User: How can a nanobody grip a surface where exposed hydrophobic side chains lie among charged ones? The target is a disease resistance protein from Vitis, possibly a single domain of it.

Target sequence: MNDPVQVLQALPCLQQLALFRASVVEQMCFETSGFQKLKHLYIGLLMGLKRVNIENGALPQLETLKVGPCPQLEELPLGIRHLTPLTSLEFIDLPEELKLSMIPSKGRNYEIVEHIPNVLFLQRFSRYSTQSLRELAN

Starting nanobody: QVQLQESGGGLVQAGGSLRLSCAASGSINSNFMFGWYRQAPGKQRELVAVIFRSHSGYADSVKGRFTISRDNAKNTVYLQMDSLRPEDTAVYYCNALDVFGPLEDYWGQGTQVTVSS

A model of the two together, with the target as the first chain:
């Protein structure tokens, strides 16, 4: 299955995008210079998605990134560290190991997200209220 | 700002069919993702099906038997459940989330589905 990002990322005026297709895409790559004006990105309903790669220089104006459900996701996209304007990173039904990996005292992935003011979790299979990373660290 | 009301649950024999409805009201827009979740006694709530615009996804346990659909004019989401099995017995909940809004979802009160052997 072709990665839909490859076709869409050249669109010059796109400010909001939802990427959703059942089960067949395992990997997605956001390339340098892609999505120049995109401010809000949702990635979800990709039940087979395992990896998301974000190159340096991709999504240069991204303010919000919402991800999930993506139950097969194996690692956090390391390229989140490049998303300097990102003010909110929001997870829906994230695998628990990945959530815990972002906590400063335990987390190999905290440095990837530490620049982001709001990192939020909505875990609908075990809790129904939204939690922030700040709340979990304390 | 969004209210969800499920209907259509009941008692049915194995192999039978039911159609659940979820009527949505309030501040609904095209960025809402809707889903059906279920919870059997003593178990965690689990995803059954989701729909966003014209695309849908299903848990493996219901694939080929259940169909989620949406009538945008009525703001109503349906779950057609065919070839029902006793293991489908649960309370079925409708869920809604604005994928570009605050990370807050909405739930209905649930409707009981009981499948007898």
């Amino acid at each position: 299955m072709n990665d839909p990002v490859q076709v869409l990322q050249a669109l010059p005026c796109l400010q909001q995008l939802a990427l959703f297709r059942a089960s067949v895409v395992e990997q997605m790559c956001f390339e340098t210079s892609g999505f120049q004006k995109l401010k809000h990105l949702y990635i979800g309903l990709l039940m087979g998605l395992k990896r998301v790669n974000i190159e340096n220089g991709a999504l240069p104006q991204l303010e919000t990134l919402k991800v999930g459900p993506c139950p097969q996701l194996e690692e956090l996209p390391l390229g989140i560290r490049h998303l300097t304007p990102l003010t909110s990173l929001e997870f829906i039904d994230l695998p628990e190991e990945l959530k815990l990996s972002m906590i400063p005292s335990k987390g190999r992935n905290y440095e990837i997200v530490e620049h982001i003011p709001n990192v939020l979790f909505l875990q609908r299979f075990s809790r129904y209220s939204t939690q922030s990373l700040r709340e979990l660290a304390n | 700002q969004v209210q969800l009301q499920e209907s259509g649950g009941g008692l049915v024999q194995a192999g039978g069919s039911l159609r659940l409805s979820c009527a949505a009201s309030g501040s609904i827009n095209s960025n809402f993702m809707f889903g059906w979740y279920r919870q059997a006694p003593g178990k965690q709530r689990e995803l059954v099906a989701v729909i966003f615009r014209s695309h849908s996804g299903y848990a493996d346990s219901v694939k080929g038997r259940f169909t989620i659909s949406r009538d945008n004019a009525k703001n109503t989401v349906y779950l057609q459940m065919d070839s029902l099995r006793p293991e489908d017995t649960a309370v079925y909940y409708c869920n809604a989330l604005d994928v570009f809004g605050p990370l807050e979802d909405y739930w209905g009160q649930g409707t009981q589905v009981t499948v007898s052997s």

Reply: It has to cover nonpolar patches while leaving charges access to water or polar partners. In the starting model, CDR3 lies across the target's strands, CDR2 meets target F20 and L45, and the framework reaches target R124. All structures and binding changes here are computed, not measured. Numbering is sequential along each chain, and the best design so far is the parent.

User: What does L103Y do in CDR3?

Reply: Predicted affinity is far lower, and the complex cannot be modelled reliably. The parent's L103 nestles among target K66, E90, I92, L120, F121, L122 and T130, with a backbone hydrogen bond to T130. Tyrosine's rigid ring probably fits poorly in so enclosed a space.

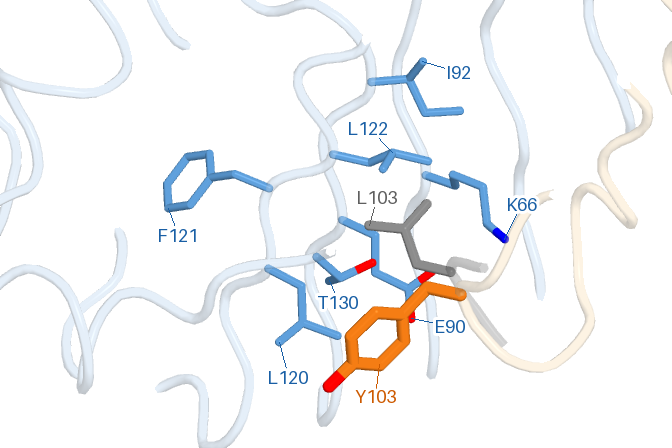
L103Y overlaid on the parent's pose near target E90, I92, L120 and L122, with the old side chain gray, the new one orange and target residues blue. Each close-up shows one of several predicted models, with close polar atoms joined by dashes; the text counts only contacts that most of the models share.

User: And a smaller residue, L103A?

Reply: This gives a large predicted loss, with no dependable binding geometry. Alanine can still offer a backbone hydrogen bond, but its methyl group would leave most of leucine's space empty, suggesting that filling it matters.

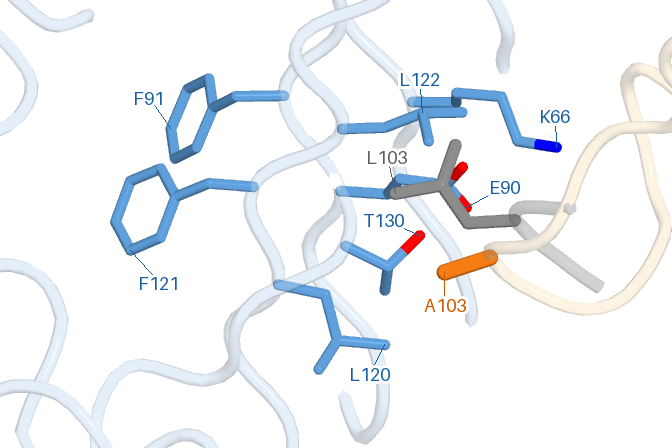
L103A with target K66, E90, L120 and L122.

User: What about D105F, further along CDR3?

Reply: It is predicted to weaken binding sharply, and the nanobody's placement becomes uncertain. D105 rests against target L122. A hydrophobic ring might seem a natural partner for leucine, but there may be too little room for one.

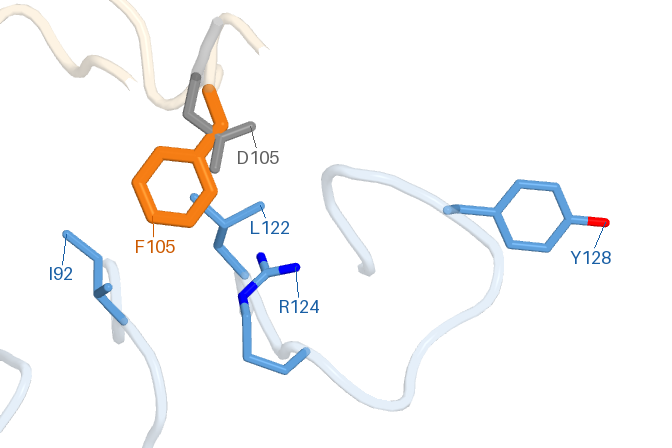
D105F beside target I92, L122 and R124.

User: How does G101D fare in the same loop?

Reply: Predicted affinity falls steeply, and no trustworthy pose emerges. G101 hydrogen-bonds to target K66 through its backbone. Aspartate could in principle pair with that lysine, but the loop may need glycine's small size or unusual backbone angles.

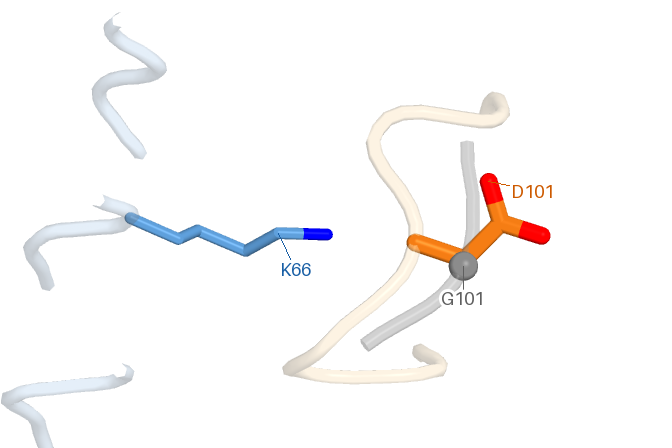
G101D laid onto the parent's pose beside target K66.

User: What happens with F52W/H55R in CDR2?

Reply: Predicted affinity is about the same, so the parent stays. W52 keeps phenylalanine's contacts with target A18 and F20. R55 touches target F20, as histidine does, and also R21, while binder M33 picks up F20. The larger side chains are accommodated without a net benefit.

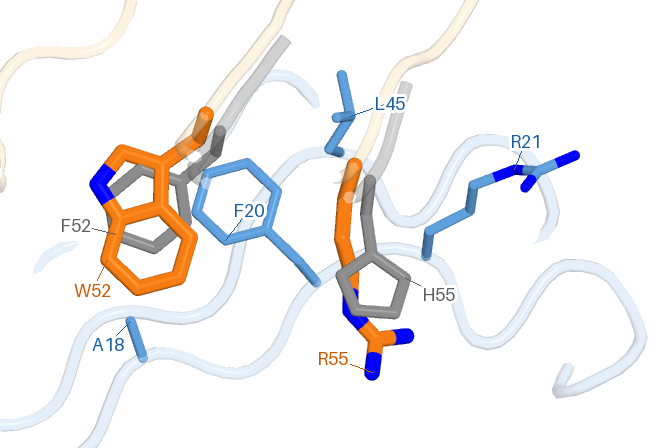
F52W/H55R with target A18, F20, R21 and L45.

User: And F100G/G101P in CDR3?

Reply: The pair brings a large predicted loss and an unresolved pose. It removes the ring covering target Q16, L17, A18 and H40, and stiffens the backbone that bonds to target K66. Either change could be responsible.

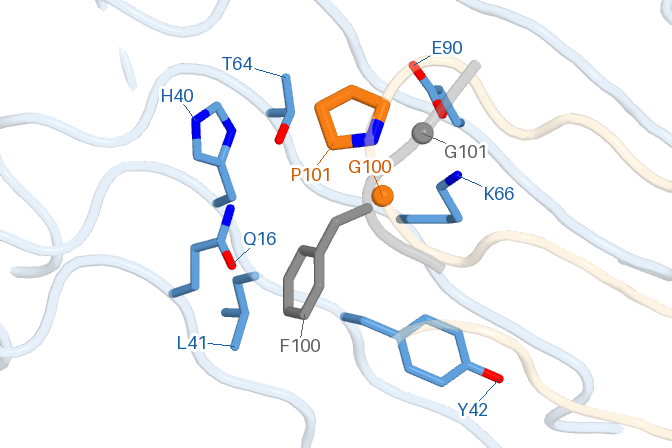
F100G/G101P overlaid on the parent's pose near target Q16, H40, Y42 and K66.

User: What about I51L/F100Q, spanning CDR2 and CDR3?

Reply: These are predicted to diminish binding greatly, leaving the interface ill-defined. I51 only grazes target L45, whereas F100 makes broad contact. Trading its flat ring for a flexible amide is the likelier cause, though the mutations are not separated.

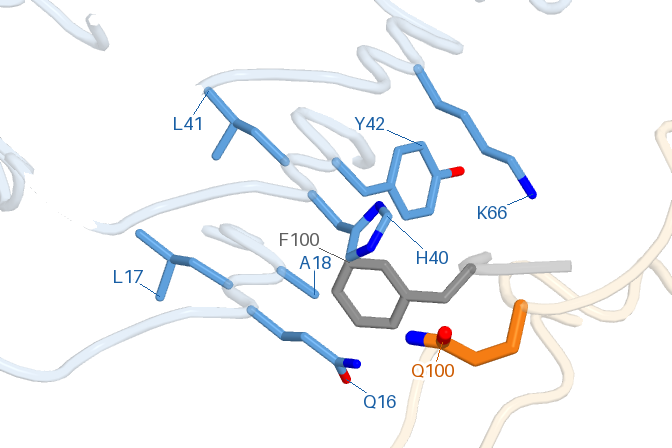
F100Q among target Q16, A18, H40 and Y42.

User: Does R53H in CDR2 change anything?

Reply: There is no clear predicted change, and it is not kept. Histidine settles against target F20, which arginine only brushes. Binder D105 gains a salt bridge to target R124, while binder D98 loses its backbone hydrogen bond to target K66. These shifts may offset one another.

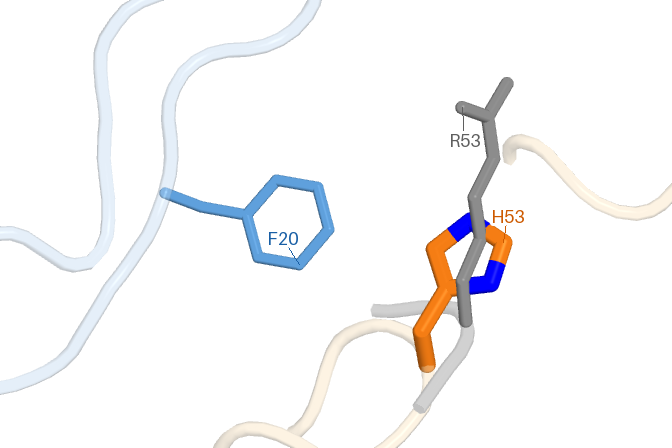
R53H next to target F20.

User: How about L103Q/D105G in CDR3?

Reply: Predicted affinity is much lower, with no reliable bound arrangement. Glutamine puts a polar amide where leucine meets target I92, L120 and L122, and glycine removes another side chain touching L122. The other substitutions at 103 make L103Q suspect, but D105G may contribute.

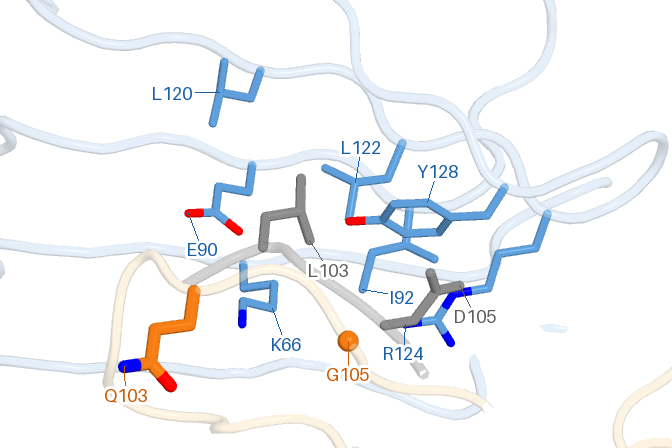
L103Q/D105G with target E90, I92, L120 and L122.

User: What does F52Y do in CDR2?

Reply: Predicted binding is essentially unchanged, so the parent stands. Tyrosine retains target A18 and F20 and adds L45. Binder H55 reaches target R21, but binder D98 loses its bond to target K66. Position 52 appears to accept different aromatic rings.

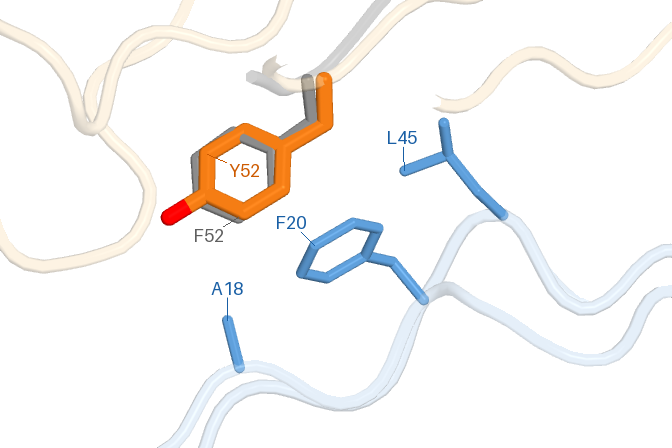
F52Y with target A18, F20 and L45.

User: And the same substitution in CDR3, F100Y?

Reply: It leaves predicted affinity roughly level and is not adopted. Tyrosine only skims target Q16, A18 and K66, a looser fit than phenylalanine's. Binder M33, F52 and D98 lose their links to target Y42, A18 and K66, respectively. Binder Y37 gains target D93 and binder L47 gains target M47, which may compensate.

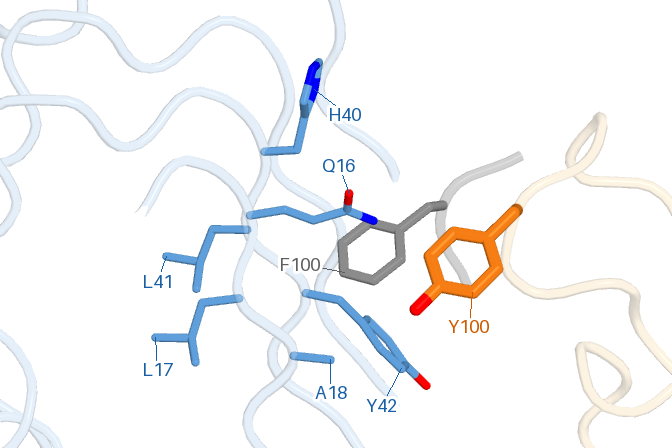
F100Y near target Q16, A18, H40 and Y42.

User: What about two tryptophans, F100W/P102W?

Reply: A large predicted loss follows, and the model cannot place the nanobody with confidence. The ring at 100 grows, while P102, which has only glancing contact with target K66, gives way to a bulky residue. Crowding or the loss of proline's backbone constraint could explain it.

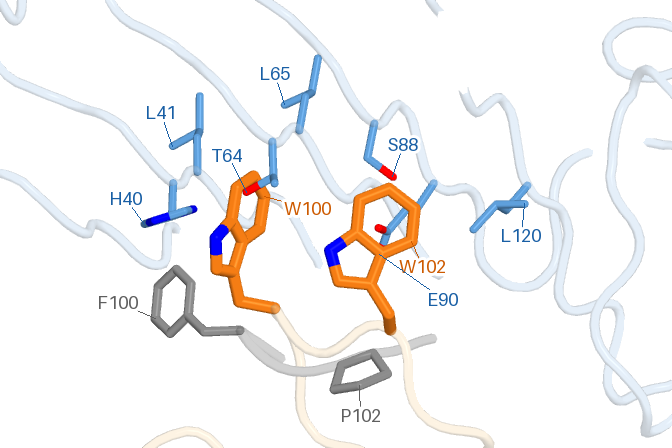
F100W/P102W laid onto the parent's pose near target H40, T64, E90 and L120.

User: How does N95L/F100Q fare in CDR3?

Reply: It is predicted to weaken binding severely, and the pose is uncertain. Leucine cannot replace N95's side-chain hydrogen bonding to target R124, and the ring at 100 is gone. Both variants containing F100Q fare poorly, so the cost of N95L itself is unknown.

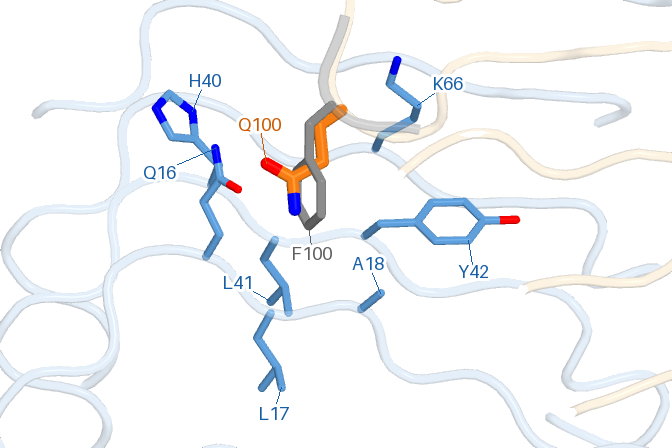
F100Q overlaid on the parent's pose near target Q16, A18, H40 and Y42.

User: What about H55F/D105A, in CDR2 and CDR3?

Reply: Predicted affinity is higher, and this variant becomes the parent. F55 keeps target F20 and adds L45, a nonpolar pair well suited to a phenyl ring. A105 still touches target L122, without a charge or the bulk of D105F. Binder Q44, R53 and L97 gain target F125, F20 and L122, respectively, while binder M33 loses target Y42. Better hydrophobic matching is plausible, but neither mutation can take the credit alone.

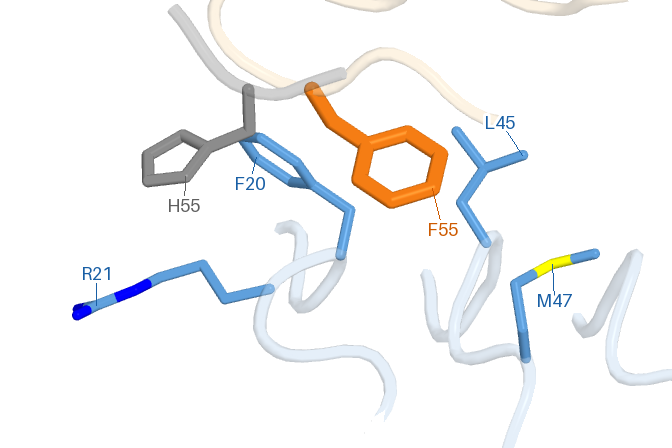
H55F with target F20, R21, L45 and M47.

User: On that parent, what does L103R do?

Reply: The result is a large predicted loss, without a credible pose. Arginine could in principle pair with target E90, but it would bring charge near target K66 and the hydrophobic residues surrounding L103. Leucine's size and nonpolar character both seem to matter.

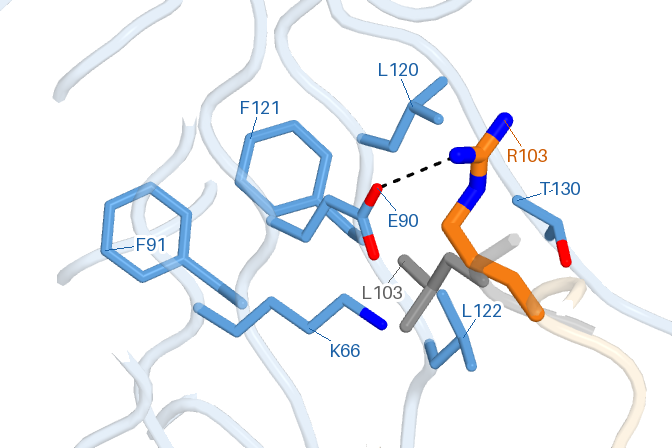
L103R among target K66, E90, L120 and L122.

User: And G57Y in CDR2?

Reply: This is predicted to strengthen binding and is carried forward. Glycine has no lasting target contact, whereas tyrosine lies against target M47, whose sulfur-containing side chain suits aromatic rings. Binder Y37 and L47 also gain target F125, though binder L97 loses target L122. The newly covered surface probably helps.

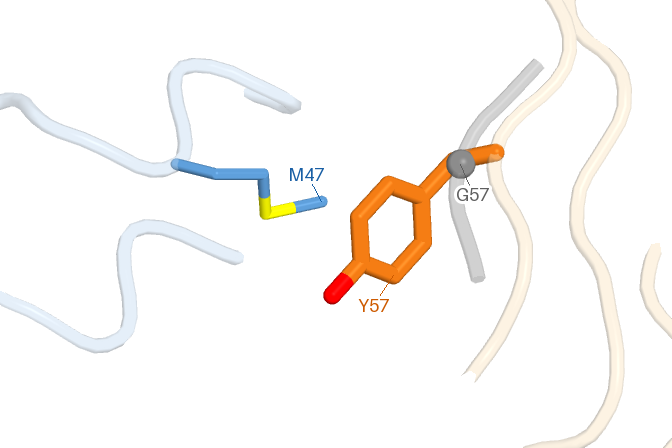
G57Y beside target M47.

User: What happens with V50P/L97F, in CDR2 and CDR3?

Reply: Predicted affinity is far lower, so the parent is retained. P50 still touches target L45, and F97 still touches target I92. However, binder Y37 and L47 lose target F125, and binder F52 loses target L45. Either substitution might shift the interface, but the contacts do not fully explain so large a drop.

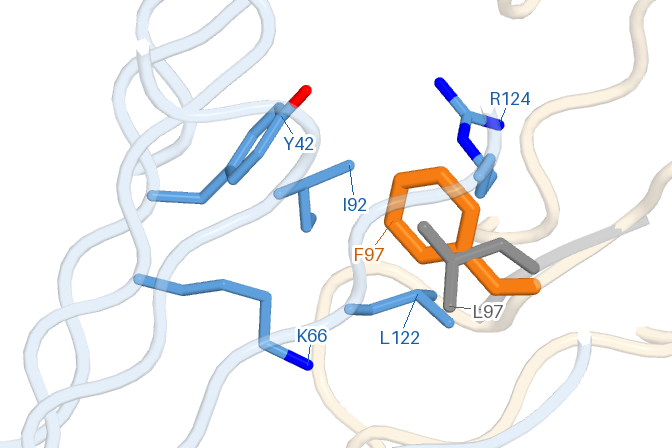
L97F with target Y42, K66, I92 and L122.

User: And M33E/V50P, in CDR1 and CDR2?

Reply: The pair is predicted to boost binding and becomes the parent. E33 gives up methionine's contacts with target Y42 and P69, keeps L45 and forms a salt bridge with target R124. P50 keeps valine's contact with target L45. Binder R45 takes up target F125 as binder Y37 and L47 release it.

The salt bridge is a plausible source of the gain, though M33E is not tested alone. Since V50P is tolerated here, L97F is the likelier problem in the preceding variant.

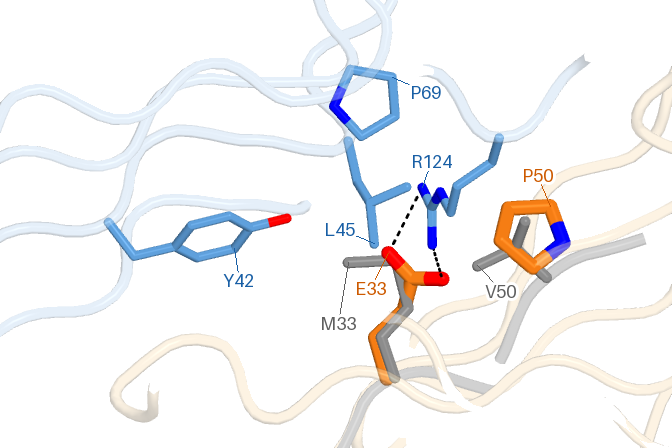
M33E/V50P with target Y42, L45, P69 and R124.

User: Which design is best overall?

Reply: The one carrying M33E/V50P/H55F/G57Y/D105A, with a confidently modelled interface and much higher predicted affinity than the start.

Its sequence is: QVQLQESGGGLVQAGGSLRLSCAASGSINSNFEFGWYRQAPGKQRELVAPIFRSFSYYADSVKGRFTISRDNAKNTVYLQMDSLRPEDTAVYYCNALDVFGPLEAYWGQGTQVTVSS

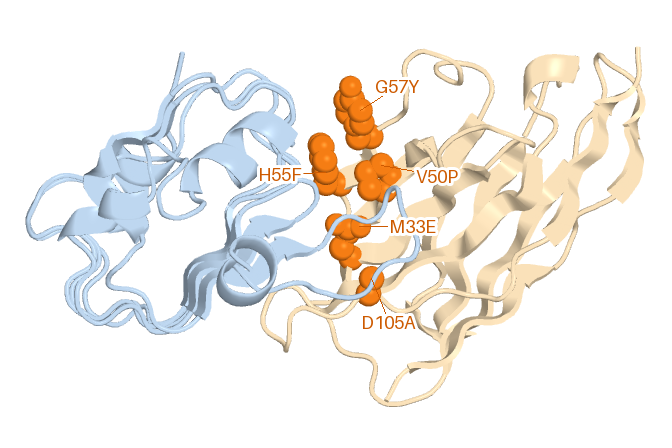
The final complex, with the target pale blue, the binder pale orange and side chains that differ from the start as orange spheres.

User: So what does this target want from a binder?

Reply: The predictions favor keeping the CDR3 core: leucine at 103 against target I92, L120 and L122, and a ring at 100 over target Q16, A18 and H40, where phenylalanine fits more closely than tyrosine. They also favor glycine at 101, whose backbone joins those of binder D98 and V99 in bonding to target K66.

Around that core, they favor CDR2 aromatics at 52, 55 and 57, covering target F20, L45 and M47. Target R124 suits polar partners, namely binder E33, Y37 and N95, and a small alanine fits at 105. The support for E33, P50, F55 and A105 comes only from paired mutations.

The changes to avoid are replacing L103, putting aspartate at 101 and adding a bulky ring at 105. On evidence from pairs, enlarging L97 or removing the ring at 100 also looks unfavorable. The predicted gains come from refining the edges of the interface while its CDR3 core stays intact.